# Changing a nanobody against a YecA family protein, one residue at a time

A lone arginine stands among aspartates and glutamates on one face of the target, a bacterial YecA family protein. This mostly helical site also offers leucines and isoleucines to the binder, a 112-residue nanobody. Every structure and outcome here is computed, and none is measured.

Target sequence: MPSGDNALDFATISDIFLAHGSLQSPAFFDGYLCARLALEDISAEDWLGQICAALGVEEPATREDAEKLLAWRSMAKERLDAQEMSFEPLLPDELFSLAERAQSLALWCQGFHEVVGEVDHDQRSRWSTPLQEGVSDIEQLSRIDDDIEESSENENDLFALTEHARMTALMLYVEQHPGQPDVEKPEQSFEEGLKEEGLDGEDGEPRH

Starting nanobody: EVQLVESGGGLVQAGGSLRLSCVASGIIIRDNRMAWYRQPPGNERDWVATIFGLAKMYADSVKGRFTVSRDNAKNTLYLQMNSLEPEDTATYYCWDKNNDIWGQGTLVTVSS

Residues are numbered sequentially along each chain, not by an antibody scheme. At the start, the binder's Arg30, Arg33 and Lys97 pair with target acids, and its Asp60 pairs with that lone arginine, Arg143. CDR2 supplies most of the nonpolar contact. Each candidate makes one change to the parent sequence, meaning the best design so far.

## K97R

The K97R candidate is predicted to bind about as strongly as the parent sequence. The binder's Lys97, in CDR3, forms a salt bridge with target Asp137, and arginine does the same. Either positive side chain seems to serve, and lysine stays.

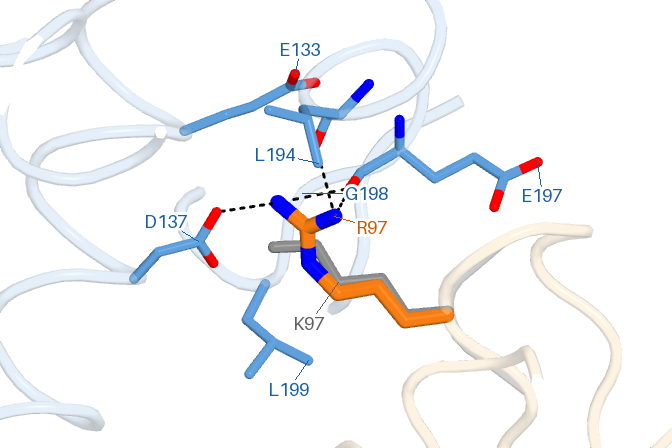
K97R near target Glu133 and Asp137, with the old binder overlaid on the new pose, the old side chain gray, the new one orange and target residues blue. The close-ups each come from a single predicted structure, whose polar contacts are dashed; only those that persist from model to model count as bonds in the text.

## R30G

The complex bearing R30G is likely looser than that of the parent sequence. In CDR1, Arg30 forms salt bridges with target Glu153 and Asp157. Glycine has no side chain to offer these acids, and the candidate cannot be placed reliably on the target. Arg30 is kept.

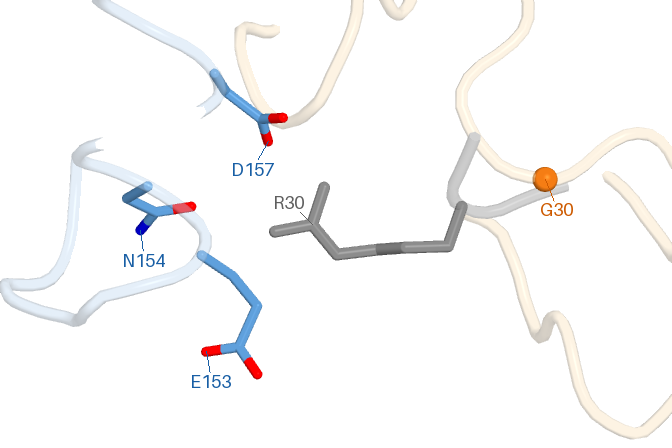
R30G beside target Glu153, Asn154 and Asp157.

## K97S

When K97S enters the parent sequence, predicted binding declines. No trustworthy pose emerges, but a short, neutral serine cannot reproduce the salt bridge to target Asp137. Since arginine is tolerated, charge probably matters here, and Lys97 remains.

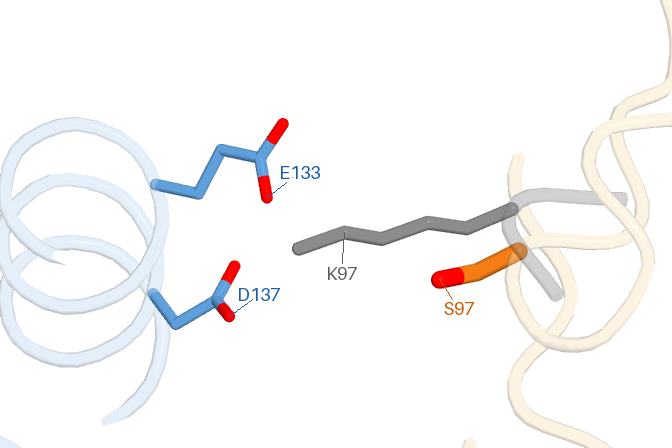
K97S beside target Glu133 and Asp137.

## L54F

Modelled binding after L54F is far better than that of the parent sequence. In CDR2, Leu54 rests against target Leu98, Ile148, Asn154, Asp157 and Leu158. Phenylalanine exchanges Leu98 for Ala102 and Leu161, keeping the other contacts and a backbone hydrogen bond to Asp157.

The larger ring plausibly fills this partly nonpolar pocket better. The pose also shifts, bringing binder Phe52 against target His164 and taking binder Tyr58 off target Asp145. L54F is carried forward.

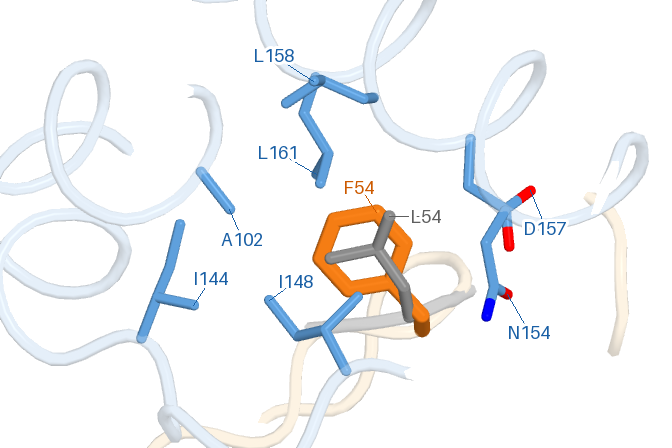
L54F among target Ala102, Ile148, Asn154, Asp157, Leu158 and Leu161.

## F54V

The change is F54V, and the expected hold on the target is far looser. With no dependable pose, valine's contacts are unknown. It is probably too short to span the pocket from target Ala102 to Leu161 as the ring does. Phe54 stays.

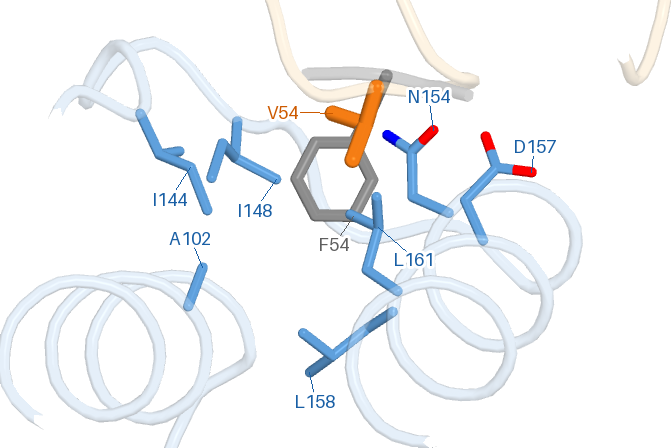
F54V overlaid on the earlier pose, near target Ala102, Ile148, Leu158 and Leu161.

## M57I

The M57I candidate is predicted to bind far less strongly than the parent sequence. Met57, in CDR2, lies across target Gln140, Leu141 and Ile144. Isoleucine is also nonpolar, but its branched shape may fit less well than a flexible, unbranched chain. The pose is too uncertain to check this, and Met57 is retained.

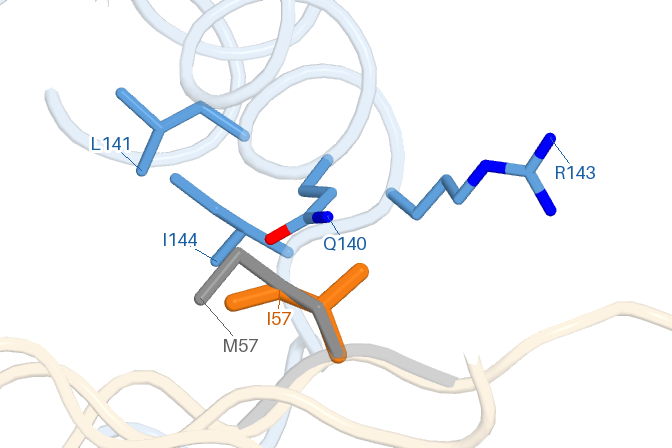
M57I overlaid on the earlier pose, near target Gln140, Leu141, Arg143 and Ile144.

## F54P

With F54P, the complex is likely much looser than with the parent sequence. Proline still touches target Ile148, Asn154 and Asp157, but misses Ala102, Leu158 and Leu161. The backbone hydrogen bond to Asp157 also goes, consistent with proline's lack of an amide hydrogen. The binder shifts, and its Arg30 loses the salt bridge to that same aspartate. The change is dropped.

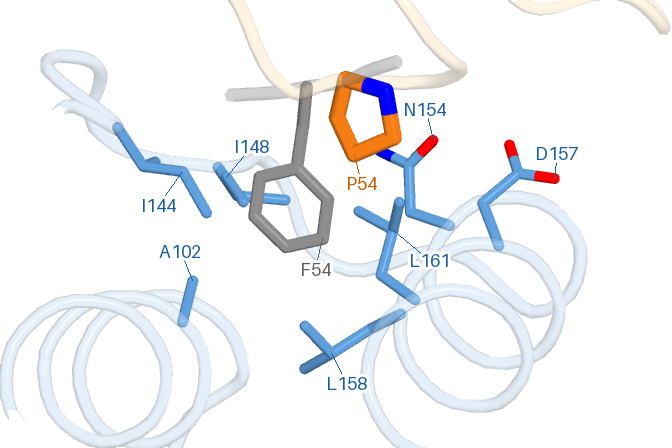
F54P among target Ala102, Ile148, Asn154, Asp157, Leu158 and Leu161.

## F52W

When F52W is introduced, computed binding improves. Phe52, in CDR2, contacts target Leu161 and His164, and tryptophan extends that reach to Asp137 and Leu141. Meanwhile, binder Arg33 loses some packing and binder Lys97 loses its salt bridge. The broader ring apparently outweighs those costs, and F52W joins L54F in the parent sequence.

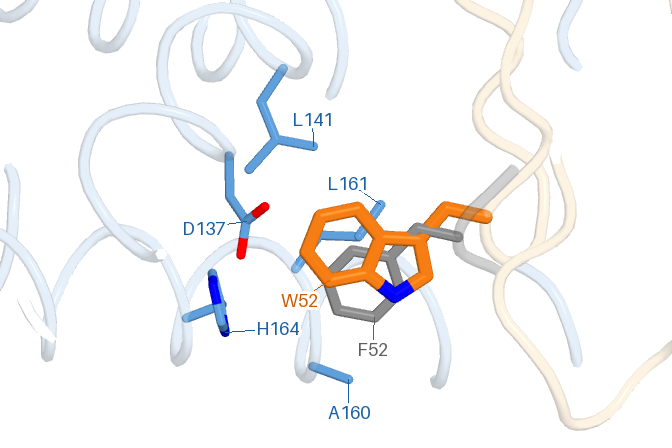
F52W beside target Asp137, Leu141, Leu161 and His164.

## F54V alongside Trp52

Predicted binding after F54V is worse than that of the updated parent sequence. This time valine can be placed: it keeps the backbone hydrogen bond and much of the pocket, but falls short of target Ala102 and Leu161. Leucine and proline miss these two as well, suggesting that they underlie phenylalanine's advantage. Phe54 is kept.

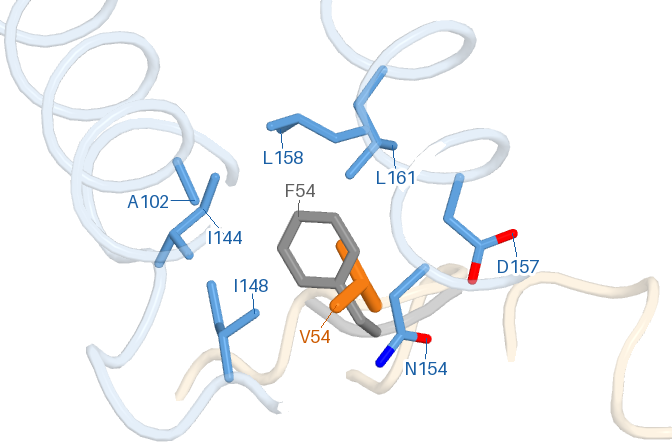
F54V among target Ala102, Ile148, Asp157, Leu158 and Leu161.

## R33H

The change is R33H, and the modelled hold is neither tighter nor looser. Arg33, in CDR1, forms a salt bridge with target Asp137, whereas histidine only grazes Asp137 and Gln140. Binder Lys97 regains its own bridge to that aspartate, which may compensate. Arg33 stays.

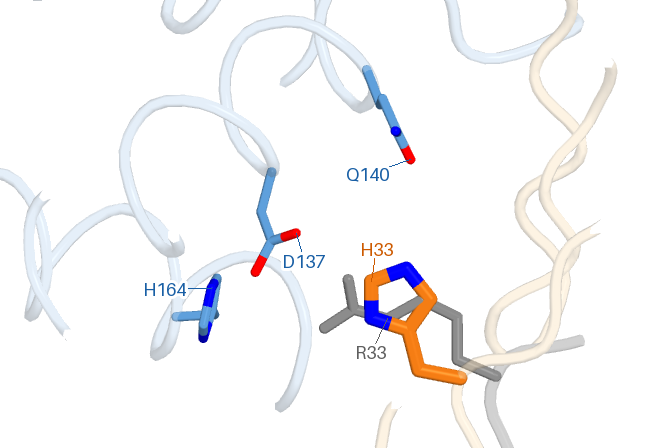
R33H near target Asp137, Gln140 and His164.

## T50S

The T50S candidate is expected to bind about as strongly as the parent sequence. At this CDR2 position, threonine and serine both hydrogen-bond to target Gln140, so threonine's methyl group seems dispensable. Binder Trp52 trades target His164 for Gln140, and binder Lys97 recovers its salt bridge, with no clear net effect. The change is not adopted.

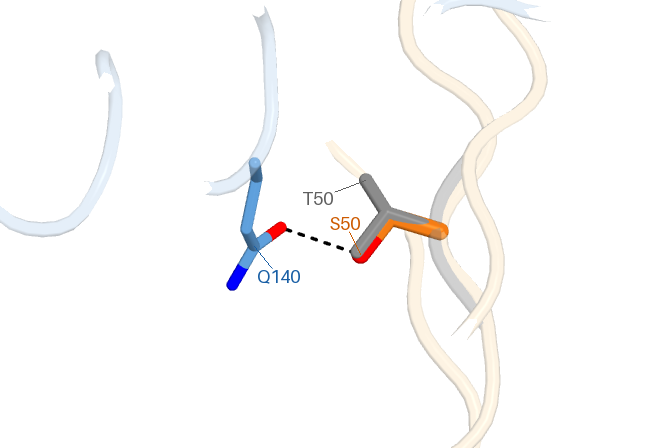
T50S beside target Gln140, with the old binder overlaid on the new pose.

## W52H

The complex carrying W52H is likely far looser than that of the parent sequence. Histidine retains target Leu161 but gives up Asp137, Leu141 and His164. A smaller, more polar ring probably covers too little of this surface, even though the salt bridge from binder Lys97 returns. Trp52 remains.

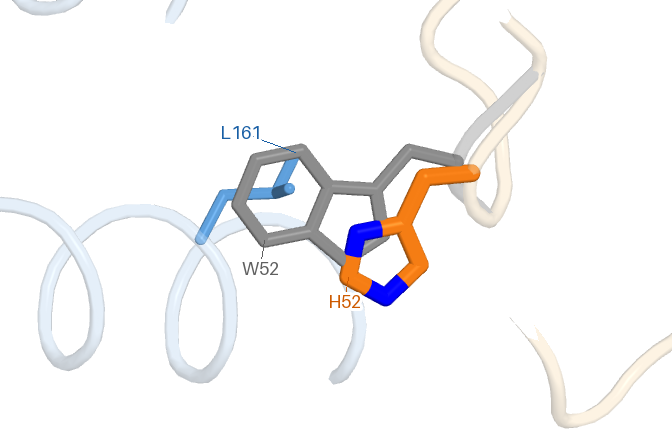
W52H beside target Leu161, with the old binder overlaid on the new pose.

## T50P

When T50P enters the parent sequence, predicted binding improves. Proline rests against target Gln140 instead of hydrogen-bonding to it. Binder Lys97 regains target Asp137, while binder Trp52 leaves target His164 and binder Tyr58 loses a backbone hydrogen bond to target Arg143.

These contacts do not readily explain the gain, since serine restores the same salt bridge without benefit. Proline may instead steady the start of CDR2. T50P is carried forward.

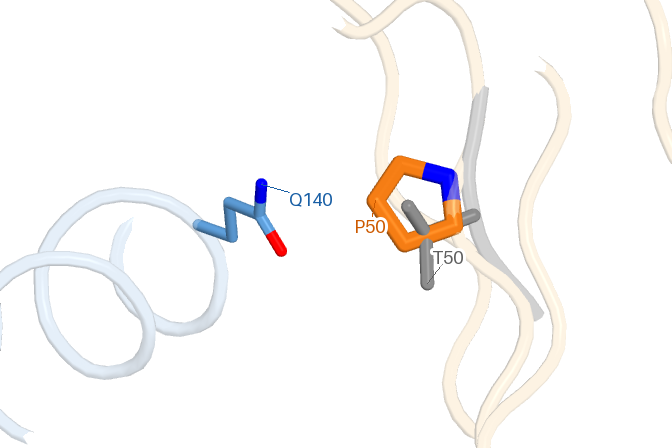
T50P beside target Gln140.

## M57L

Computed binding after M57L is far worse than that of the parent sequence. Methionine spans target Gln140, Leu141, Arg143 and Ile144, while leucine reaches only Gln140. The pose moves, and binder Trp47 and Pro50 lose their packing against this helix. Both branched replacements fare badly, suggesting that methionine's length and flexibility matter. Met57 stays.

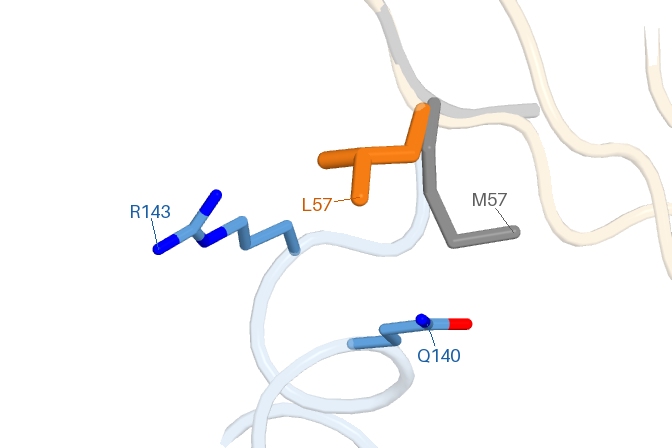
M57L near target Gln140 and Arg143, with the old binder overlaid on the new pose.

## K56G

The change is K56G, and the predicted hold is far looser. The backbone of this CDR2 residue hydrogen-bonds to the backbone of target Asp145 both before and after. Binder Arg30 loses a hydrogen bond to target Asn154 and binder Trp52 regains target His164, which hardly explains so large a drop. Glycine may make the loop too flexible. Lys56 is kept.

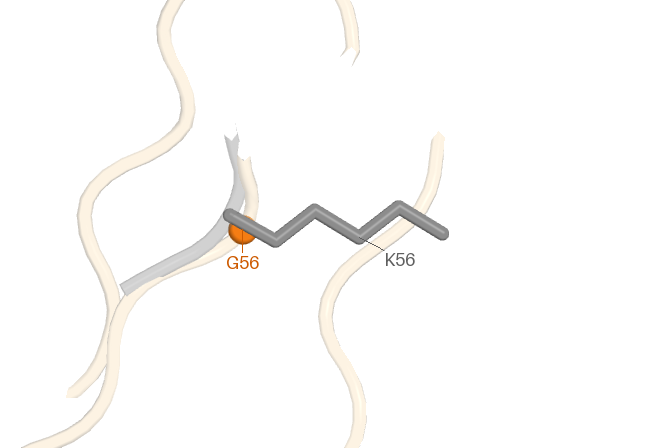
K56G, with the old binder overlaid on the new pose.

## The design with T50P, F52W and L54F

The best design overall carries three changes, all in CDR2. It is predicted to bind far better than the starting nanobody, and its interface is modelled with confidence.

Final nanobody: EVQLVESGGGLVQAGGSLRLSCVASGIIIRDNRMAWYRQPPGNERDWVAPIWGFAKMYADSVKGRFTVSRDNAKNTLYLQMNSLEPEDTATYYCWDKNNDIWGQGTLVTVSS

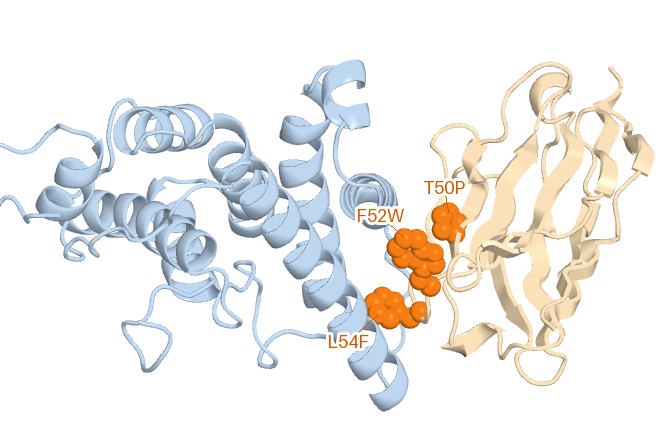
The final complex, with the target pale blue, the binder pale orange and the side chains from T50P, F52W and L54F as orange spheres.

## What this target wants from a binder

The predictions favor an interface carried by the binder's CDR2, with large aromatic rings over the target's nonpolar surface. Phenylalanine at 54 reaches target Ala102 and Leu161, and tryptophan at 52 covers target Asp137, Leu141 and Leu161. They also favor unbranched methionine at 57, and proline over threonine or serine at 50.

Around this core, they favor positive side chains facing the target's acids: arginine at binder position 30, and lysine or arginine at 97. Position 33 tolerates histidine.

The changes they disfavor are smaller side chains at 52 or 54, isoleucine or leucine at 57, serine at 97, and glycine at 30 or 56, even though position 56 meets the target through its backbone.